Single and paired replacements in a nanobody against a DUF29 family protein

The target is a DUF29 family protein from Cyanophyceae, with the sequence: MSWVSILLNYGNTRILLLHLIKQQAENRTTRSWEVSIRNSVREIQRENKRRQAGGYYLAPEELLEILAEAYLNAIDEASLEVEEGRYEAQELEKLVNQEKIINRALTLILPGESS

The starting nanobody, numbered sequentially along its chain, is: QVQLQESGGGLVQAGGSLRLSCAASERLDQFFFWGWFRQAPGREREFLAQILTDGGNRYYAESVKDRTTISRDNAKNTVYLEMNNLNADDTGIYFCAAFRLSSSGSRKALKYWGQGTQVTVSS

In silico complex, binder last:
Amino acid sequence: MSWVSILLNYGNTRILLLHLIKQQAENRTTRSWEVSIRNSVREIQRENKRRQAGGYYLAPEELLEILAEAYLNAIDEASLEVEEGRYEAQELEKLVNQEKIINRALTLILPGESS
Amino acid sequence: QVQLQESGGGLVQAGGSLRLSCAASERLDQFFFWGWFRQAPGREREFLAQILTDGGNRYYAESVKDRTTISRDNAKNTVYLEMNNLNADDTGIYFCAAFRLSSSGSRKALKYWGQGTQVTVSS
């Protein structure tokens, strides 16, 4: 995976994760958050479609690495926004489930077939 | 020390079916997702299927999606691959893989691979 691809997807993955964190932490959604999620997913998918199957799409494990790294910054940014900054990042981490948030992001980016 | 052991490979007739198992040394829910890959001689390892641990959403490579099923049995710590209508291009070594995040501050993806099981399709 090239550094350019990581950096490009990283920004959109951070924005996606930010809003998924806010949805879980506040147990609600807004139209603005839904738009941000949809746009972030669309941009991530568009970048991945520039690659042929096996060559142009990120492998699922590569996407997991990008999401995991972006999550560190997303949780920090979310701590400033969730309930108008009520929680420090460390406190916010205890209120949300990182694994479920990353799984939701994977599902949105790689929809596949549901079971 | 995560250990993955594939079984169920061997010789299969063209048009036949493949059923592989992957026994894990840890609970399946300790990982984000599980996958199956294969590698034909002289080729790069090819993604076939994955299943997310939470929710069970499944994703397949387009080339095999119409004849392939990934599934799991959490009680047995086992992931399965079924593939029908095999042909010579399906010959190769099939690998099970599991993916999770490190517990360290970097939260890097950790990748665990089985030893692989040979599948040979004869005409």

Every structure and every effect on binding described here is computed, not measured.

The first mutant combines Q50I and D54A in the nanobody's CDR2, where Q50 rests against target P60 and D54 against target N103. It underperforms the starting design in silico, so that design remains the incumbent, the best so far. No reliable bound arrangement emerges, and the effects of removing the two polar side chains cannot be separated.

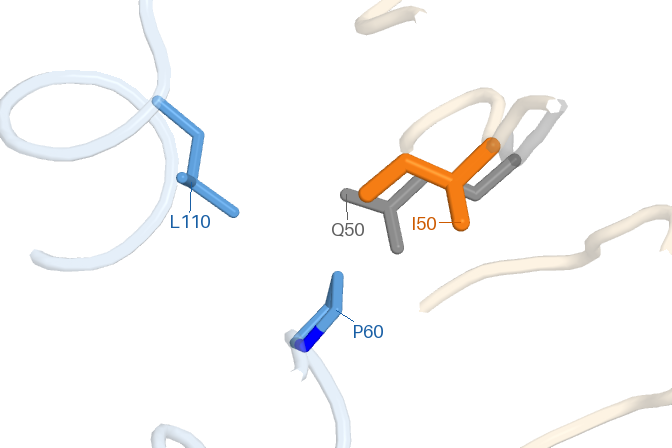
Q50I near target P60 and L110, with the old side chain gray, the new one orange and target residues blue, as in all the close-ups. Each close-up shows one of several predicted models, with close polar atoms joined by dashes; only those that persist from model to model count as bonds in the text.

S103G replaces a CDR3 serine that has no lasting contact with the target. The replacement is predicted to improve binding and is carried forward. Glycine makes no steady contact either, so contacts do not explain the gain; extra backbone freedom may help the loop settle.

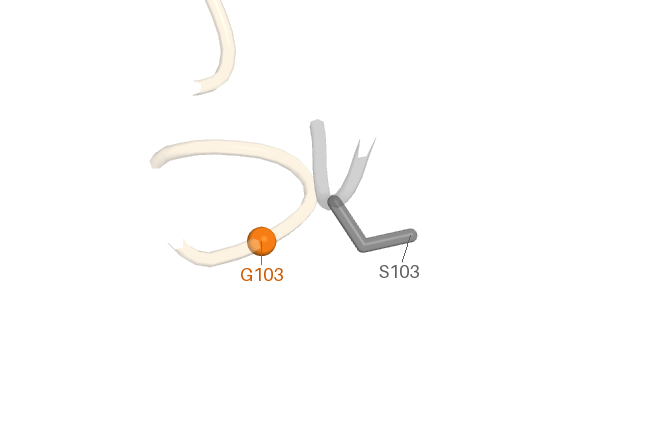
S103G, with no target residue near enough to draw.

L101Y changes a CDR3 leucine lying against target L64 and A68. The modelled interaction gets much weaker, and the incumbent stands. The mutant cannot be placed on the target with confidence, perhaps because tyrosine is too bulky for this helical surface.

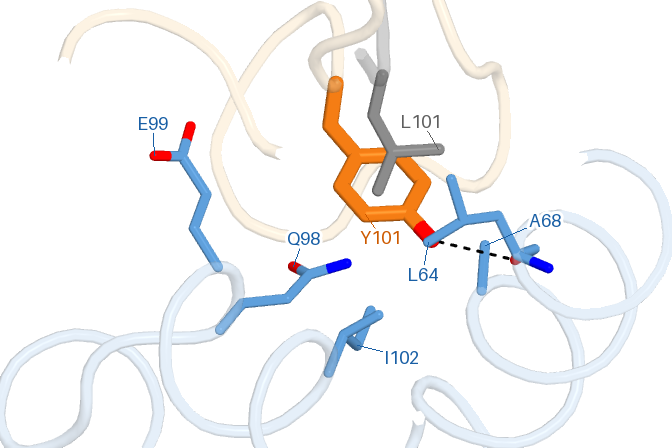
L101Y beside target L64, A68, Q98, E99 and I102.

In CDR1, F33L replaces a ring that touches target P60, E61, L64 and L106. This is predicted to boost binding greatly, and the mutant becomes the incumbent. Leucine keeps P60, E61 and L64 but gives up L106, and binder L52, L101 and R107 also shed contacts. In exchange, binder F47 reaches target A59, and binder Q50 hydrogen-bonds to both the backbone and side chain of target E61. The smaller residue probably lets this part of the nanobody seat more closely.

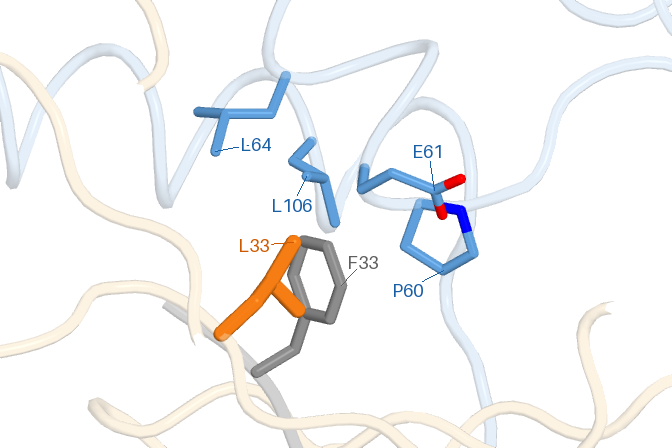
F33L among target P60, E61, L64 and L106.

F99Q puts an amide in place of a CDR3 ring that leans on target E61. It is expected to hurt considerably and is dropped. Glutamine touches target E61 and L64 and bonds to the E61 backbone, but binder L33 loses its contact with E61, and binder Q50 its bond to that side chain. The new hydrogen bond seems to come at the cost of a better arrangement around the glutamate.

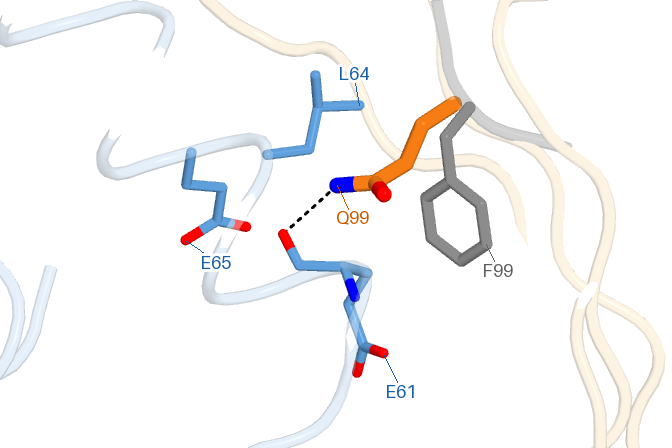
F99Q with target E61, L64 and E65.

The next mutant pairs F32H with N57K. Binder F32 covers target L64, E99, I102 and N103, while binder N57 hydrogen-bonds to the backbone of target P111. The pair is predicted to impair binding severely and is not kept. With no dependable model of the complex, neither replacement can be singled out.

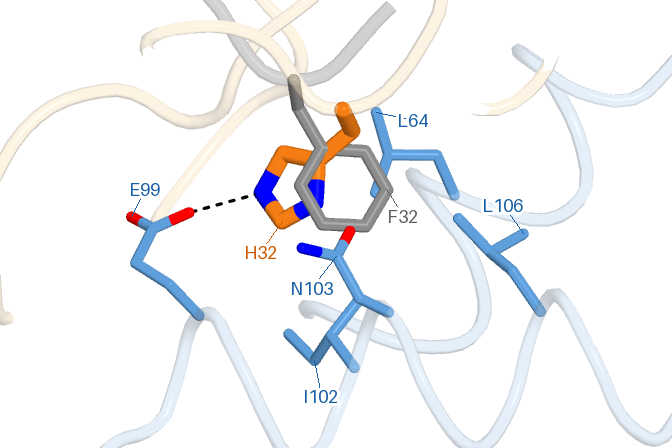
F32H facing target L64, E99, I102, N103 and L106.

F32Y revisits the same ring, together with R107Y in CDR3, where the arginine lies along target L72. In silico, this mutant falls far short of the incumbent. Y32 retains the phenylalanine's partners and Y107 touches target A68, L72 and Q98, but binder L101 loses target Q98 and E99, and binder L52 loses target N103. The two tyrosines may crowd their neighbors away from the helix.

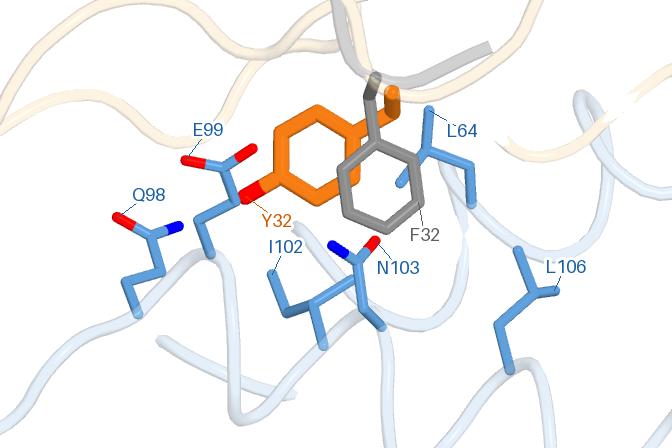
F32Y alongside target L64, Q98, E99, I102, N103 and L106.

N57D makes an acid of the CDR2 asparagine that bonds to the backbone of target P111. Predicted binding is essentially unchanged, and the incumbent is retained. Aspartate lacks that bond and only grazes target T107, G112, E113 and S114, while binder L52 shifts from target N103 to L106. The bond to P111 therefore appears dispensable.

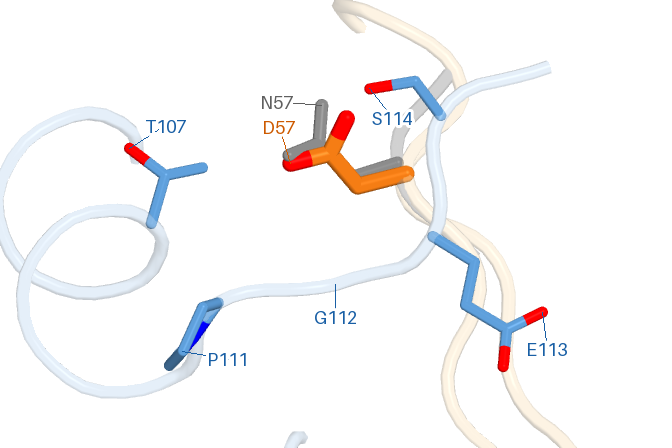
N57D near target T107, P111, G112, E113 and S114.

G56P replaces a CDR2 glycine that just brushes target E113 and S115. The modelled interaction gets weaker, so glycine stays. Proline does meet target S114, but its ring may restrict a turn that needs a flexible backbone.

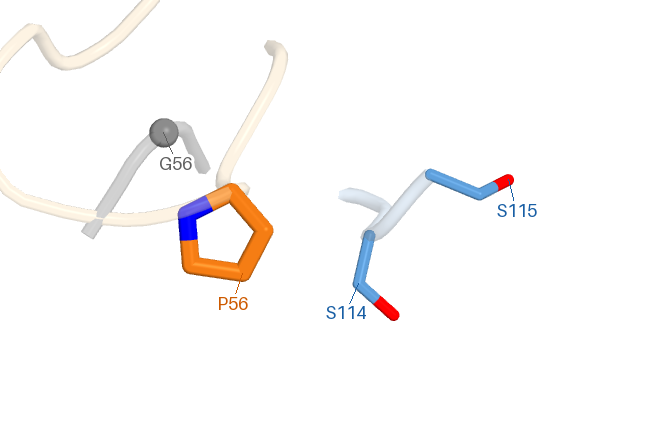
G56P next to target S114 and S115.

L52I swaps the CDR2 leucine touching target N103 for its isomer. This is predicted to diminish binding sharply and is set aside. Isoleucine contacts target L106 instead. A similar shift accompanies N57D with no predicted cost, so the likelier problem is branching next to the backbone, though the contacts do not settle it.

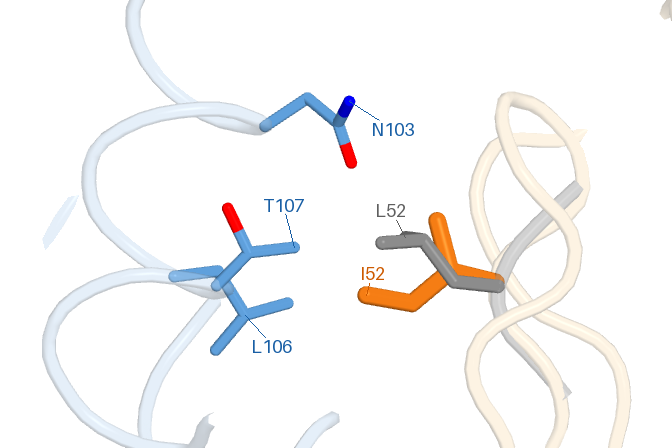
L52I with target N103, L106 and T107.

N57L places a hydrophobic side chain where asparagine bonds to the backbone of target P111. The mutant underperforms the incumbent in silico. Leucine lies against target T107, G112, E113 and S114. Since aspartate also forgoes the bond and is tolerated, the likely trouble is a nonpolar group in these largely polar surroundings.

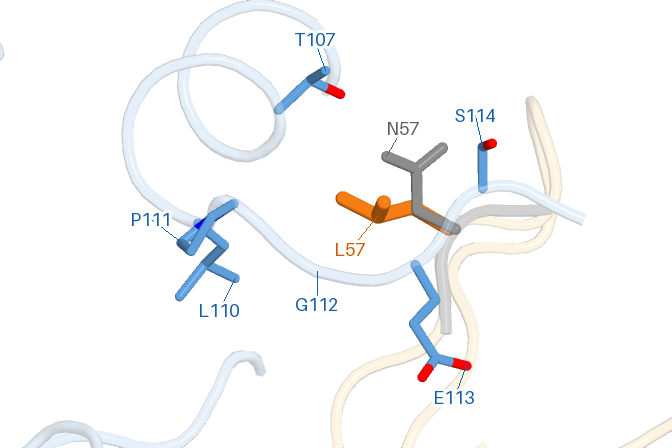
N57L amid target T107, L110, P111, G112, E113 and S114.

R58S shortens a CDR2 arginine that pairs backbone to backbone with target E113 and also bonds to the backbone of target S114. The replacement is expected to hurt badly and is discarded. The E113 pairing survives, but the S114 bond goes, as does the contact of binder L101 with target E99. Arginine's reach, and perhaps its charge, may help secure the target's acidic tail.

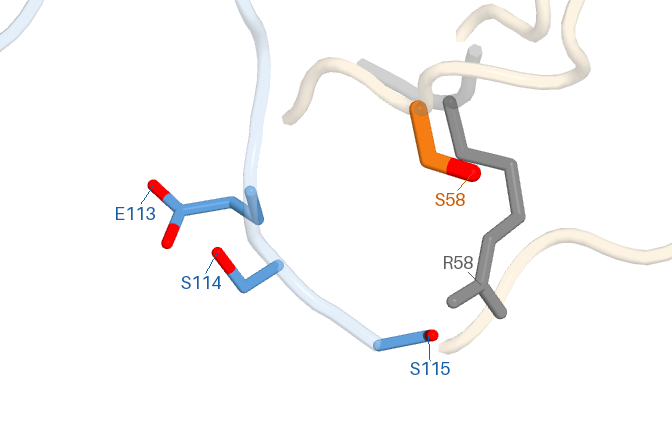
R58S beside target E113, S114 and S115.

D54H and L101V come together. In the incumbent, binder D54 forms a salt bridge with target K100, and binder L101 nestles among target L64, Q98, E99 and I102. The pair is predicted to impair binding and is not adopted. Histidine loses the bridge and scarcely reaches target N103, while the shorter valine touches only target L64 and A68. Either loss could be responsible.

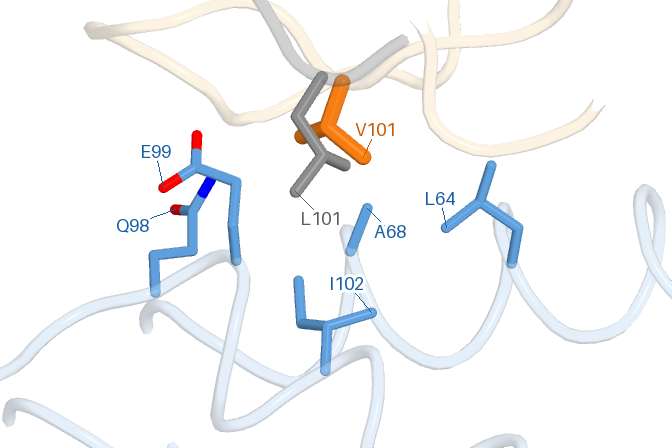
L101V near target L64, A68, Q98, E99 and I102.

Q50L replaces the glutamine that touches target P60 and E61 and hydrogen-bonds to the latter's backbone and side chain. The modelled interaction becomes far weaker, and glutamine is retained. Leucine keeps only P60, and the loss spreads: binder L33, F47 and Y59 part from target E61, A59 and P60, respectively. The amide probably anchors this region through bonds that a hydrocarbon cannot make.

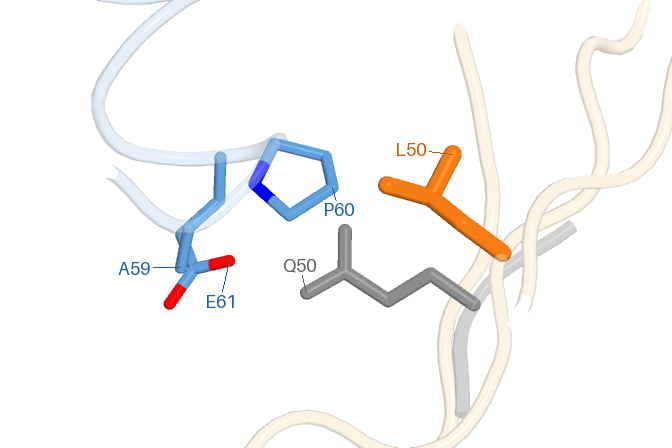
Q50L with target A59, P60 and E61.

Another mutant combines F32T and R107G, replacing the ring over target L64, E99, I102 and N103 and the arginine along target L72. It outperforms the incumbent in silico, and both replacements are carried forward. Threonine touches only target L64, and binder L52 leaves target N103, but G107 forms a backbone-to-backbone hydrogen bond with target E69. Less bulk may let CDR3 approach the helix more closely, although neither replacement can be credited alone.

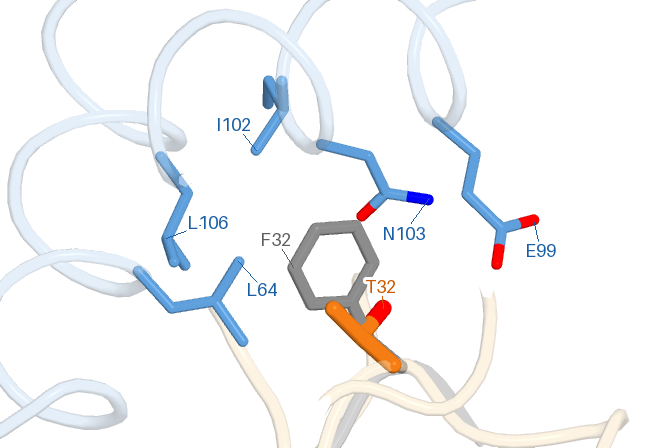
F32T facing target L64, E99, I102, N103 and L106.

Y59F removes the hydroxyl from a CDR2 tyrosine that contacts target P60, L106, L110 and G112 and bonds to the L110 backbone. It is predicted to diminish binding, so tyrosine remains. Phenylalanine keeps P60, L110 and G112 but loses L106 and the bond, suggesting that the hydroxyl holds the ring in position.

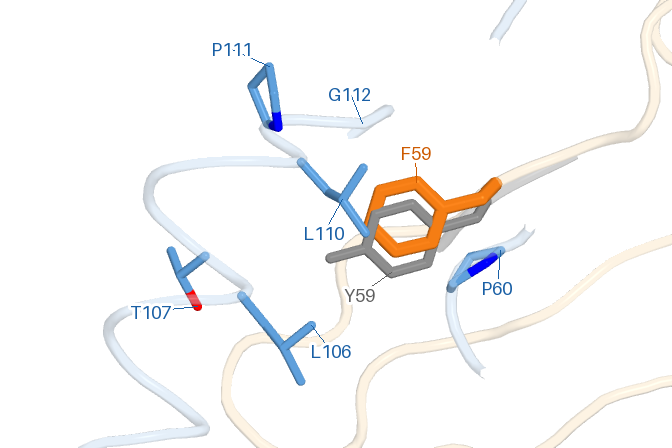
Y59F among target P60, L106, T107, L110, P111 and G112.

G55P and Y59R alter a CDR2 glycine that skims target S115 and the same tyrosine, wedged between target P60 and L110. Together they are expected to hurt greatly, and neither is kept. Proline grazes target T107, and arginine touches target Y56 and L110 without the backbone bond. Binder Q50 also loses its bonds to target E61, and binder Y60 its contact with target E113. Losing the tyrosine plausibly contributes, but the proline may too.

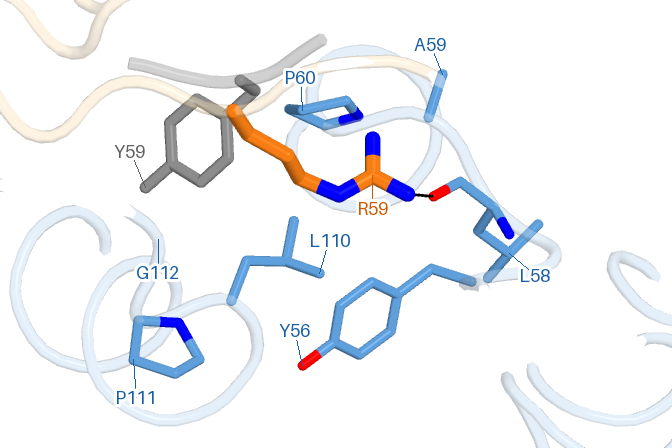
Y59R with target Y56, L58, A59, P60, L110, P111 and G112.

L33F restores the original ring where leucine touches target P60, E61 and L64, and is paired with Q50S at the glutamine bonded to target E61. The mutant underperforms the incumbent by a wide margin in silico. F33 has the same partners as leucine, but serine hardly reaches target P60 and makes no bond to E61. The result agrees with the separate comparisons favoring L33 and Q50, without apportioning the loss.

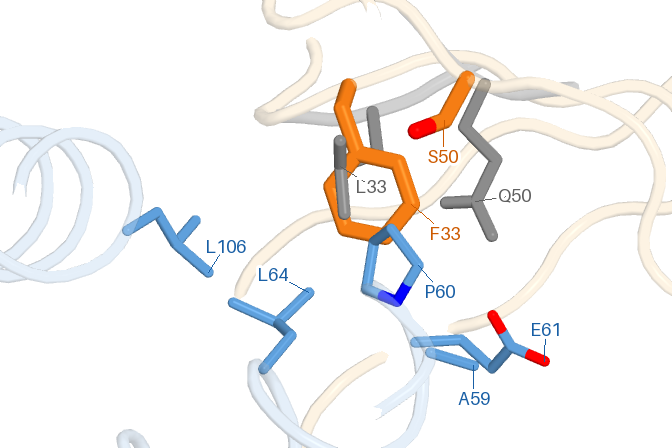
L33F and Q50S near target A59, P60, E61, L64 and L106.

The best design overall carries F32T, F33L, S103G and R107G. It is predicted to bind much better than the starting nanobody, with a confidently modelled interface, and its sequence is: QVQLQESGGGLVQAGGSLRLSCAASERLDQFTLWGWFRQAPGREREFLAQILTDGGNRYYAESVKDRTTISRDNAKNTVYLEMNNLNADDTGIYFCAAFRLSGSGSGKALKYWGQGTQVTVSS

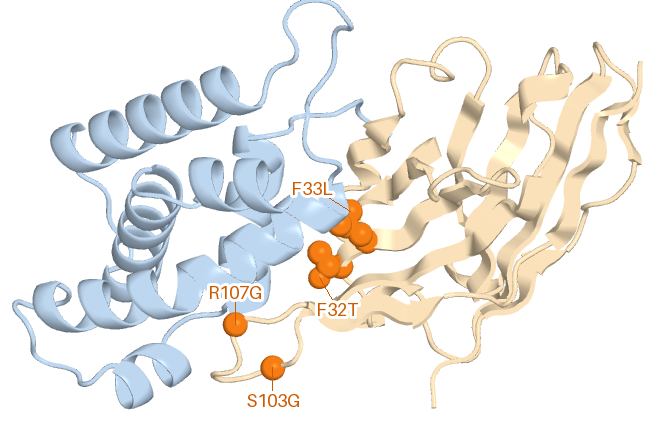
The whole final complex, with the target pale blue, the nanobody pale orange and side chains that differ from the start as orange spheres.

The predictions favor a binder that closely surrounds target P60, E61 and L64, with leucine at binder position 33, a hydrogen-bonding glutamine at 50, phenylalanine at 99 and a medium-sized hydrophobic leucine at 101. Along the target's tail, from L110 to S114, they favor tyrosine with its hydroxyl at binder position 59, arginine at 58 and a small polar residue, asparagine or aspartate, at 57. They also favor leucine at 52, glycine at 56 and 103, and threonine at 32 combined with glycine at 107, whose backbone meets target E69.

The predictions argue against giving up the bonds to target E61 and L110, and against tyrosine at binder position 101, leucine at 57, isoleucine at 52, proline at 56 or paired tyrosines at 32 and 107. In these models, close fit and well-placed hydrogen bonds appear to matter more than the extra surface a larger side chain can cover.